Researcher: The target is the Lentilactobacillus "protein co-occurring with transport systems".

Target sequence: MIRAYSNSVSTAIDEIGLVQLINKKIISLTVEYPLLDKLNYYLLENNYQIKDTSYTDKVTIAVAVSEQEVDKFLEDITNLLANQFKSSIGDTEIFEVDFEK

Starting antibody Fv: VH: DVQLQESGPSLVKPSQTLSLTCSVTGDSVSSDYWSWIRKFPGNRLEYMGYVNYKGKTFYNPSLKSRISITRDTSKNQYYLDLNSVTTEDTATYYCANIPTHYWGQGTLVTVSA VL: DIVLTQSPATLSVTPGNSVSLSCRASQSVSKRLHWYQQKSHESPRLLIKAASYLDSGIPSRFSGSGSGTDFTLSINSVETEDFGMYFCQQMSQLPPTFGGGTKLEIK

All structures and outcomes here are computed, not measured.

Numbering each chain sequentially, how does a trial of heavy-chain Tyr33Phe, Ile98Lys and His101Leu with light-chain Lys31Ser fare?

Modeller: Heavy-chain Tyr33 contacts target Lys38, Tyr41 and Glu45, heavy-chain Ile98 also meets that tyrosine, and heavy-chain His101 has no stable partner. Light-chain Lys31 rests against target Tyr55. The calculation strongly disfavors the combination and finds no reliable binding position, leaving the cause open.

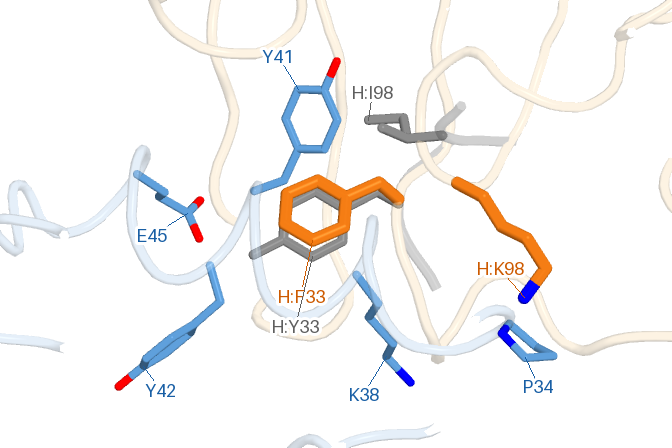
Heavy-chain Tyr33Phe and Ile98Lys overlaid on the earlier pose near target Tyr41 and Glu45, with old side chains gray, new ones orange and target residues blue. The close-ups each come from a single predicted structure, whose polar contacts are dashed; the text follows the consensus of the predictions, so the two can differ.

Researcher: What about heavy-chain Asn52Ser, Tyr53Phe and Lys56Arg with light-chain Met91Gln?

Modeller: Heavy-chain Asn52 and Lys56 contact target Glu45, heavy-chain Tyr53 meets target Leu80, and light-chain Met91 touches target Asp37, Asn40 and Tyr41. This set is strongly favored and becomes the best design so far. Heavy-chain Phe53 adds target Tyr42, heavy-chain Arg56 hydrogen-bonds to target Asn46, and unchanged heavy-chain Lys54 forms a salt bridge with target Asp76. These gains may outweigh the hydrogen bond lost at heavy-chain position 52.

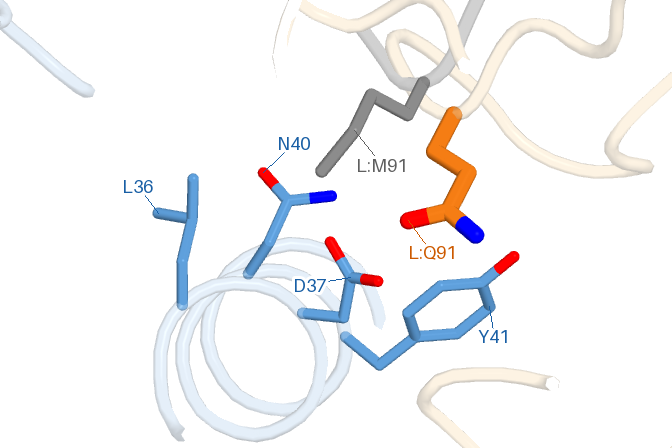
Light-chain Met91Gln beside target Asp37, Asn40 and Tyr41.

Researcher: And heavy-chain His101Gly?

Modeller: The histidine has no lasting target contact. The calculation is indifferent, so the mutation is not kept. Glycine makes none either, which probably explains the tie.

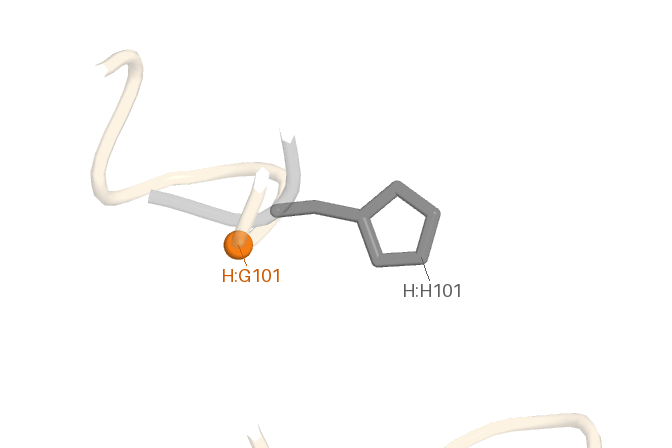
Heavy-chain His101Gly, with no target residue close enough to draw.

Researcher: What does the reversal, light-chain Gln91Met, do?

Modeller: The glutamine touches target Tyr41 and has a backbone hydrogen bond to target Asn40. Neither version is favored, and glutamine stays. Methionine preserves both contacts, and the tie suggests that the earlier gain comes from the heavy-chain mutations.

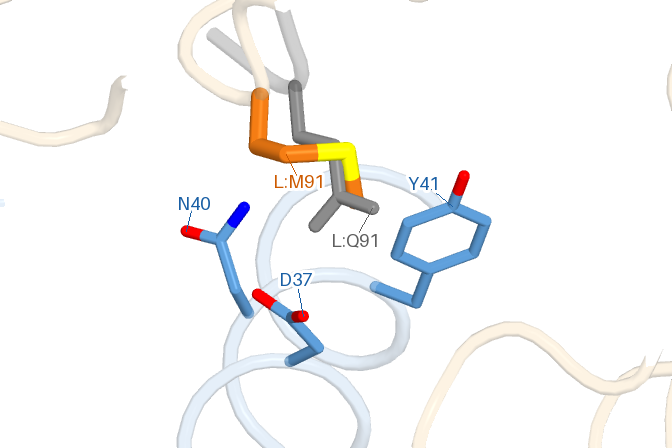
Light-chain Gln91Met beside target Asp37, Asn40 and Tyr41.

Researcher: How about heavy-chain Ser31Asp and Pro99Leu with light-chain Tyr53Glu and Ser92Trp?

Modeller: In that order, the old residues contact target Lys38, Asp37, Tyr33 and, faintly, Leu44. The trial is heavily disfavored. No dependable complex emerges to explain why.

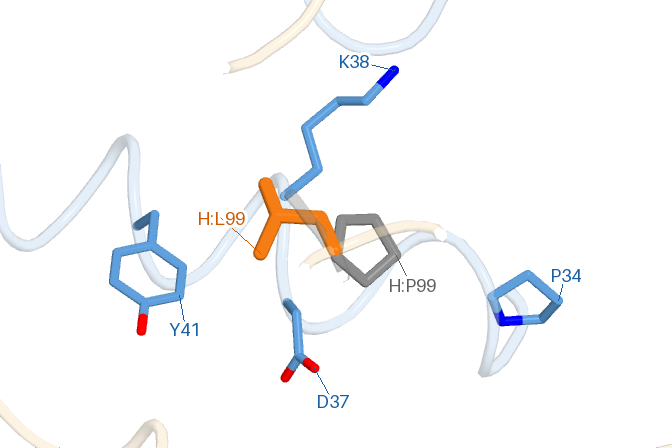
Heavy-chain Pro99Leu near target Asp37 and Lys38.

Researcher: And heavy-chain Asp32Phe and Phe53Arg with light-chain Arg32Phe and Gln89Glu?

Modeller: Heavy-chain Phe53 lies against target Tyr42 and Leu80, while light-chain Arg32 hydrogen-bonds to target Asn40 and Thr53. The other two only graze the target. The calculation strongly disfavors these mutations and cannot place the antibody reliably. Putting arginine on a nonpolar patch may contribute.

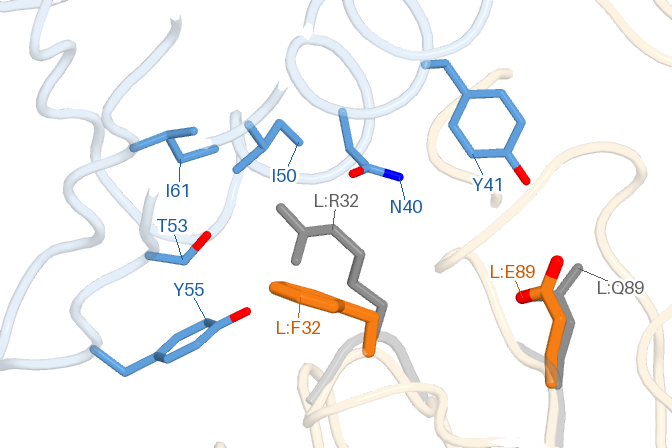
Light-chain Arg32Phe and Gln89Glu overlaid on the earlier pose near target Asn40, Tyr41 and Thr53.

Researcher: What comes of heavy-chain Tyr33Phe with light-chain Tyr53Leu, Ser92Val and Pro96Val?

Modeller: Heavy-chain Tyr33 touches target Tyr41 and Tyr42 and hydrogen-bonds to target Glu45. The light-chain residues respectively meet target Tyr33, Leu44 (marginally) and Tyr41. This variant is sharply disfavored, with an uncertain binding mode. Phenylalanine lacks the hydroxyl for that hydrogen bond, though its effect is not isolated.

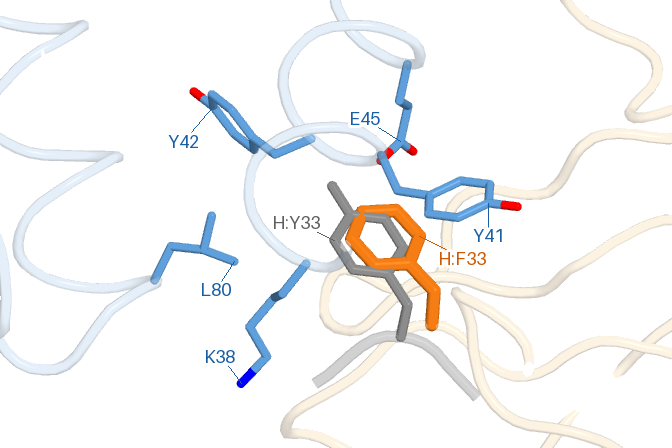
Heavy-chain Tyr33Phe near target Tyr41, Tyr42 and Glu45.

Researcher: What about light-chain Lys31Leu alone?

Modeller: The lysine lies against target Tyr55. Replacing it is strongly disfavored by the calculation. No trustworthy complex results, but lysine's reach or charge plausibly supplies something that branched, neutral leucine cannot.

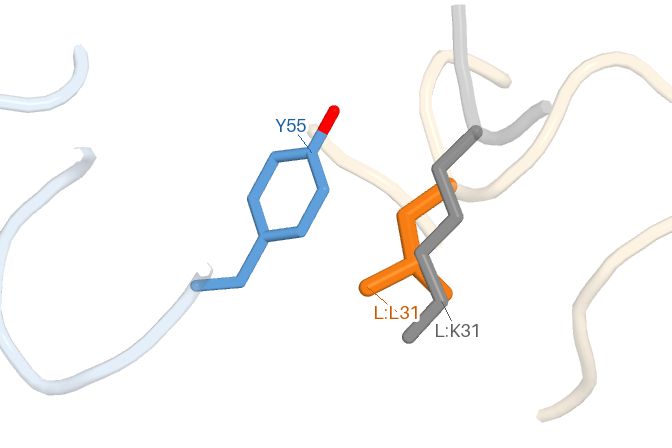
Light-chain Lys31Leu beside target Tyr55.

Researcher: And heavy-chain Tyr50Asn?

Modeller: The tyrosine presses against target Tyr41 and Glu45, hydrogen-bonding to the latter. The mutation is disfavored. Asparagine hydrogen-bonds to both and still touches target Tyr41, but loses the packing against target Glu45. Extra polar contact apparently does not replace the ring.

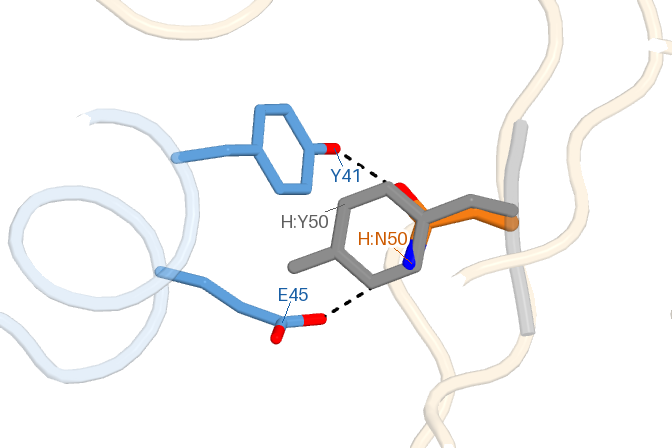
Heavy-chain Tyr50Asn beside target Tyr41 and Glu45.

Researcher: How do heavy-chain Tyr33Lys, Phe53Trp and Pro99Lys fare with light-chain Ser92Leu?

Modeller: The two rings together cover target Tyr41, Tyr42, Glu45 and Leu80, the proline meets target Asp37, and the serine brushes target Leu44. The calculation disfavors this set by a wide margin. Its placement is unresolved, so disrupted aromatic packing is only a guess.

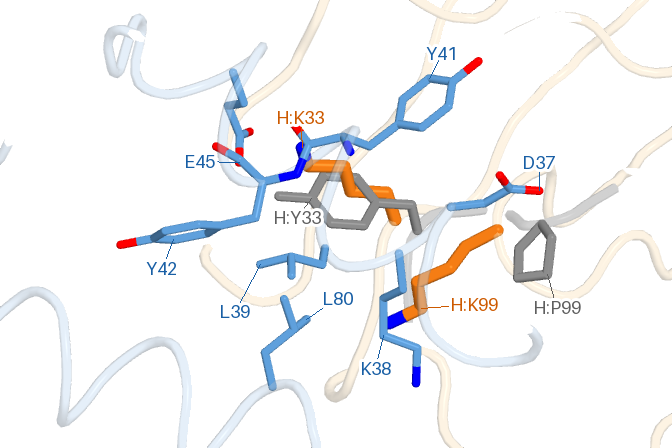
Heavy-chain Tyr33Lys and Pro99Lys overlaid on the earlier pose near target Asp37, Tyr41 and Glu45.

Researcher: What does heavy-chain Ile98Lys do by itself?

Modeller: The isoleucine sits against target Tyr41. Lysine is strongly disfavored and yields no convincing complex. Burying a charge beside that ring is probably costly, which could also help explain the first trial.

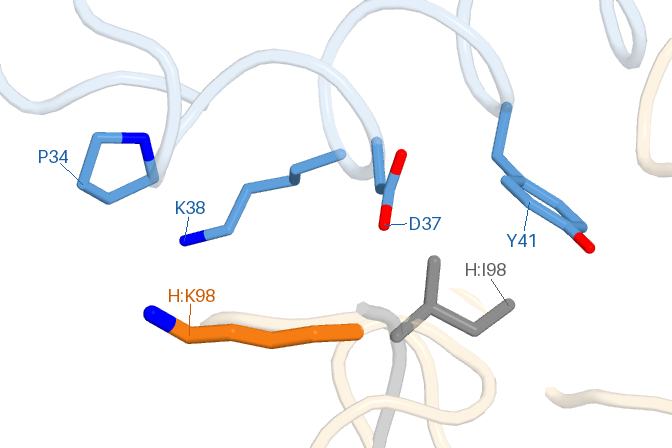
Heavy-chain Ile98Lys overlaid on the earlier pose near target Lys38 and Tyr41.

Researcher: And heavy-chain Phe53Leu and Ile98Met with light-chain Lys49Asn and Leu94Trp?

Modeller: Heavy-chain Phe53 touches target Tyr42 and Leu80, and light-chain Lys49 meets target Tyr33. Heavy-chain Ile98 and light-chain Leu94 share target Tyr41, the leucine also reaching target Leu44. The combination is heavily disfavored. Heavy-chain Leu53 loses target Tyr42 and light-chain Trp94 loses target Leu44, while the other two keep their partners. Poorer nonpolar packing may be responsible.

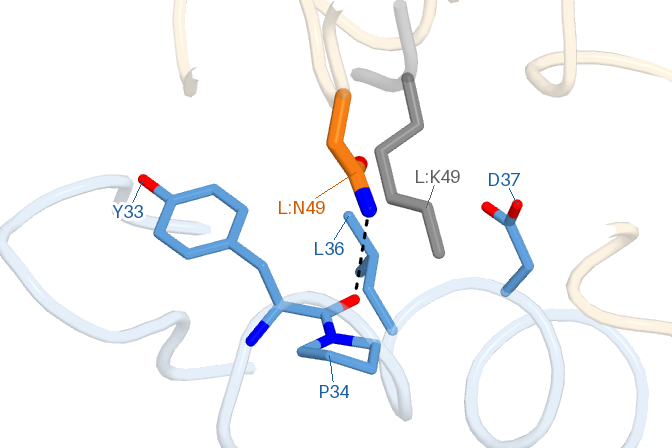
Light-chain Lys49Asn near target Tyr33 and Asp37.

Researcher: What about heavy-chain Ser52His, Arg56Asn and Pro99Lys with light-chain Gln93Leu?

Modeller: The arginine contacts target Glu45 and Asn46, and the proline target Asp37. The serine and glutamine just skim target Glu45 and Leu44, respectively. The calculation strongly disfavors this trial, and its geometry is too uncertain to supply a reason.

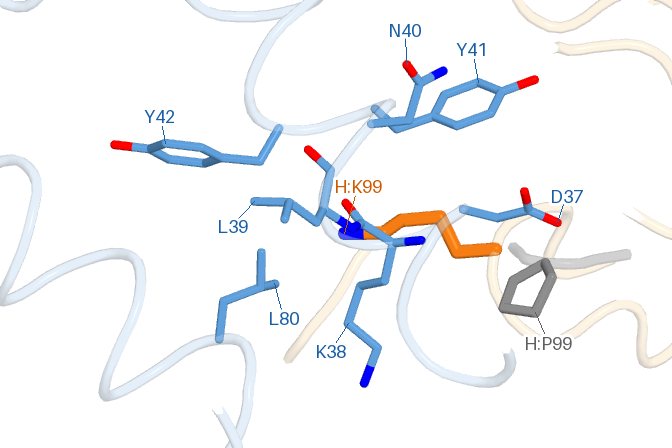
Heavy-chain Pro99Lys overlaid on the earlier pose near target Asp37 and Lys38.

Researcher: How about heavy-chain Tyr33Leu and Ser52Asn with light-chain Tyr53His and Leu94Phe?

Modeller: Heavy-chain Tyr33 engages target Tyr41, Tyr42 and Glu45, with the serine grazing that glutamate. The light-chain pair covers target Tyr33, Tyr41 and Leu44. These mutations are greatly disfavored, with no settled binding mode. Losing the heavy-chain tyrosine is one possible cause.

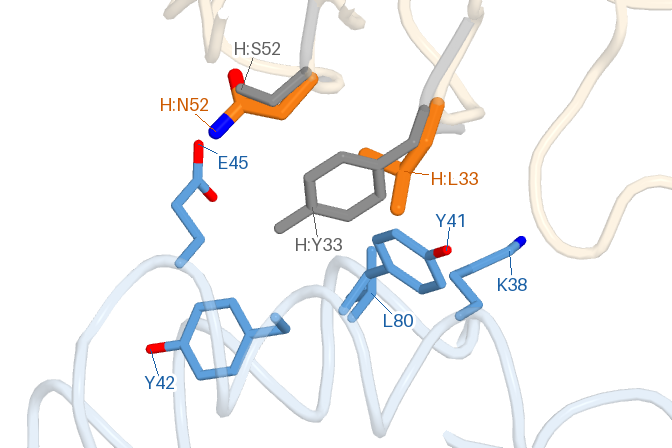
Heavy-chain Tyr33Leu and Ser52Asn overlaid on the earlier pose near target Tyr41, Tyr42 and Glu45.

Researcher: And light-chain Arg32Leu alone?

Modeller: The arginine hydrogen-bonds to target Asn40 and Thr53. The calculation favors the mutation, making this the best design so far. Leucine gives up those bonds and nestles against target Leu36. A compact nonpolar group may suit this spot better than a charge that must shed water.

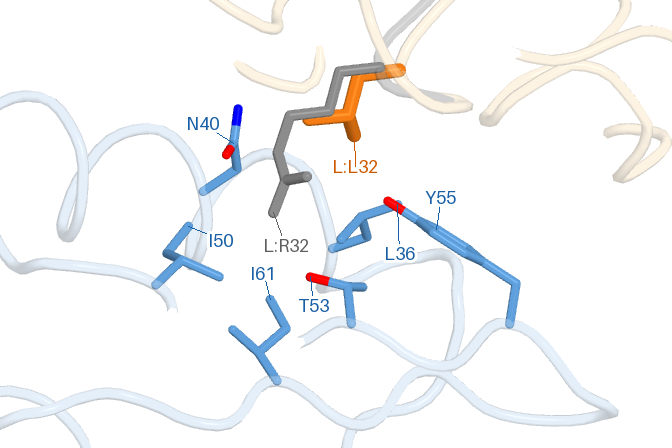
Light-chain Arg32Leu near target Leu36, Asn40 and Thr53.

Researcher: What comes of heavy-chain Tyr50Leu and Ser52Asp with light-chain Leu32Phe and Tyr53Trp?

Modeller: Heavy-chain Tyr50 contacts target Tyr41 and Glu45, and the serine brushes the latter. The light-chain residues meet target Leu36 and Tyr33, respectively. The set is strongly disfavored and cannot be placed with confidence. Repulsion between the new aspartate and target Glu45 might contribute.

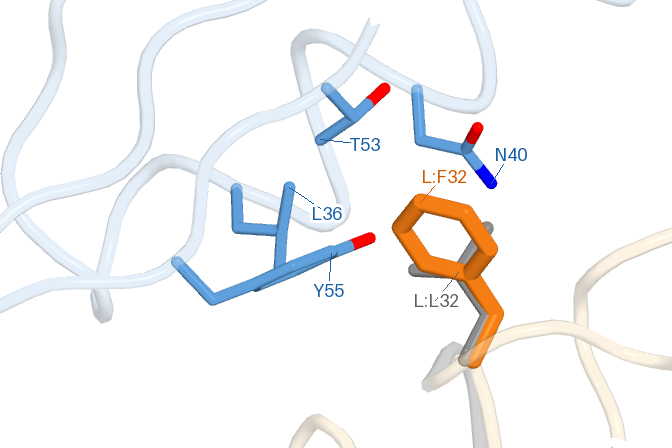
Light-chain Leu32Phe overlaid on the earlier pose near target Leu36 and Asn40.

Researcher: And heavy-chain Tyr33Val, Tyr50Phe and Phe53Tyr with light-chain Lys31Arg?

Modeller: Both tyrosines contact target Tyr41 and Glu45, the phenylalanine target Tyr42 and Leu80, and the lysine target Tyr55. The calculation sharply disfavors this variant, offering no reliable complex. Removing both hydroxyls near target Glu45 is a plausible cause.

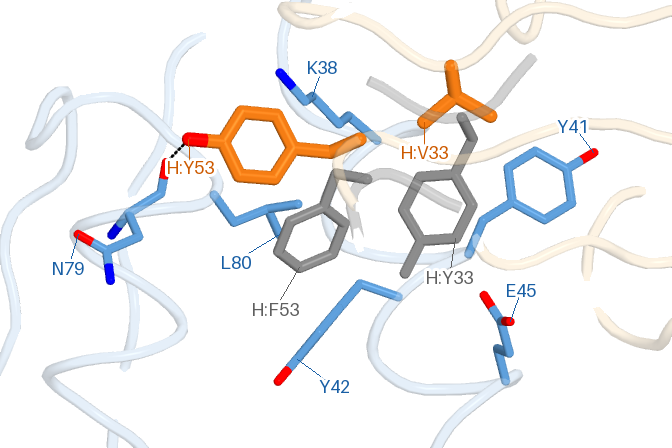
Heavy-chain Tyr33Val and Phe53Tyr near target Tyr42, Glu45 and Leu80.

Researcher: What about heavy-chain Phe53Tyr, Ile98Leu and Pro99Ser with light-chain Gln91Ser?

Modeller: The phenylalanine meets target Tyr42 and Leu80, the isoleucine target Tyr41, the proline target Asp37, and the glutamine target Asn40 and Tyr41. This trial is favored by the calculation, and all four mutations are kept. Heavy-chain Tyr53 and Leu98 retain the same partners, heavy-chain Ser99 shifts to target Lys38, and light-chain Ser91 preserves the backbone hydrogen bond to target Asn40. The contacts do not clearly explain the gain.

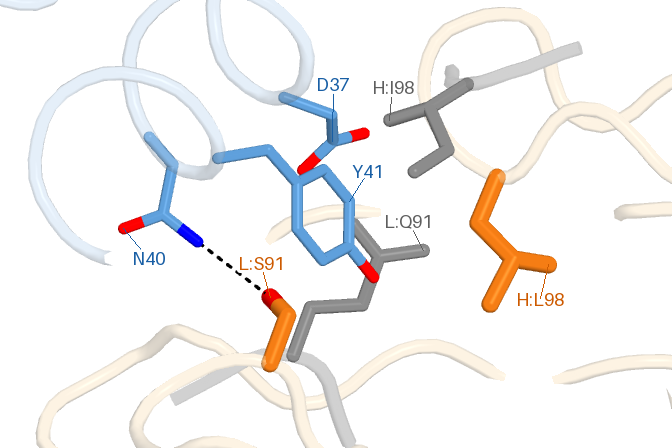
Light-chain Gln91Ser and heavy-chain Ile98Leu near target Asp37, Asn40 and Tyr41.

Researcher: Which design is best overall?

Modeller: That last one, which is strongly favored over the start and has a confidently predicted interface. It carries heavy-chain Asn52Ser, Lys56Arg, Ile98Leu and Pro99Ser, plus light-chain Arg32Leu and Met91Ser.

Its sequence: VH: DVQLQESGPSLVKPSQTLSLTCSVTGDSVSSDYWSWIRKFPGNRLEYMGYVSYKGRTFYNPSLKSRISITRDTSKNQYYLDLNSVTTEDTATYYCANLSTHYWGQGTLVTVSA VL: DIVLTQSPATLSVTPGNSVSLSCRASQSVSKLLHWYQQKSHESPRLLIKAASYLDSGIPSRFSGSGSGTDFTLSINSVETEDFGMYFCQQSSQLPPTFGGGTKLEIK

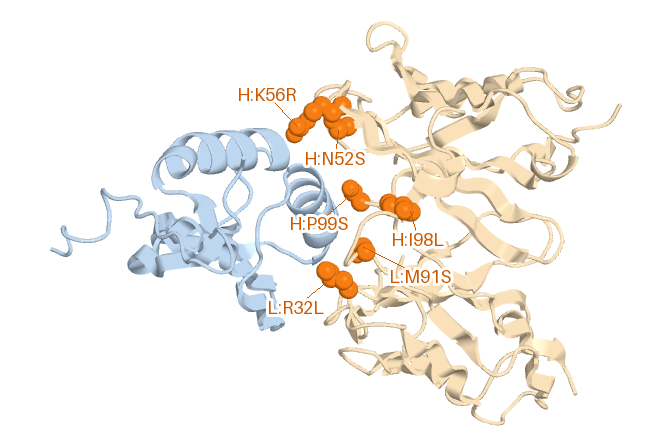
The whole final complex, with the target pale blue, the binder pale orange and side chains that differ from the start as orange spheres.

Researcher: What does this target want from a binder?

Modeller: The predictions favor nonpolar packing around target Tyr41, on a helix, from heavy-chain Leu98 and light-chain Leu94 and Pro96. They favor tyrosines at heavy-chain positions 33 and 50, combining rings with hydrogen bonds to target Glu45, although only position 50 is tested alone. Phenylalanine or tyrosine at heavy-chain position 53 covers target Tyr42 and Leu80, while heavy-chain Lys54 and Arg56 reach target Asp76 and Asn46. Leucine is preferred to arginine at light-chain position 32, and light-chain position 91 accepts several side chains, probably because its recurring hydrogen bond involves backbone.

The clearest things to avoid, by these predictions, are lysine at heavy-chain position 98, leucine in place of light-chain Lys31 beside target Tyr55, and asparagine in place of heavy-chain Tyr50. Every variant replacing heavy-chain Tyr33 is also strongly disfavored, though always alongside other mutations.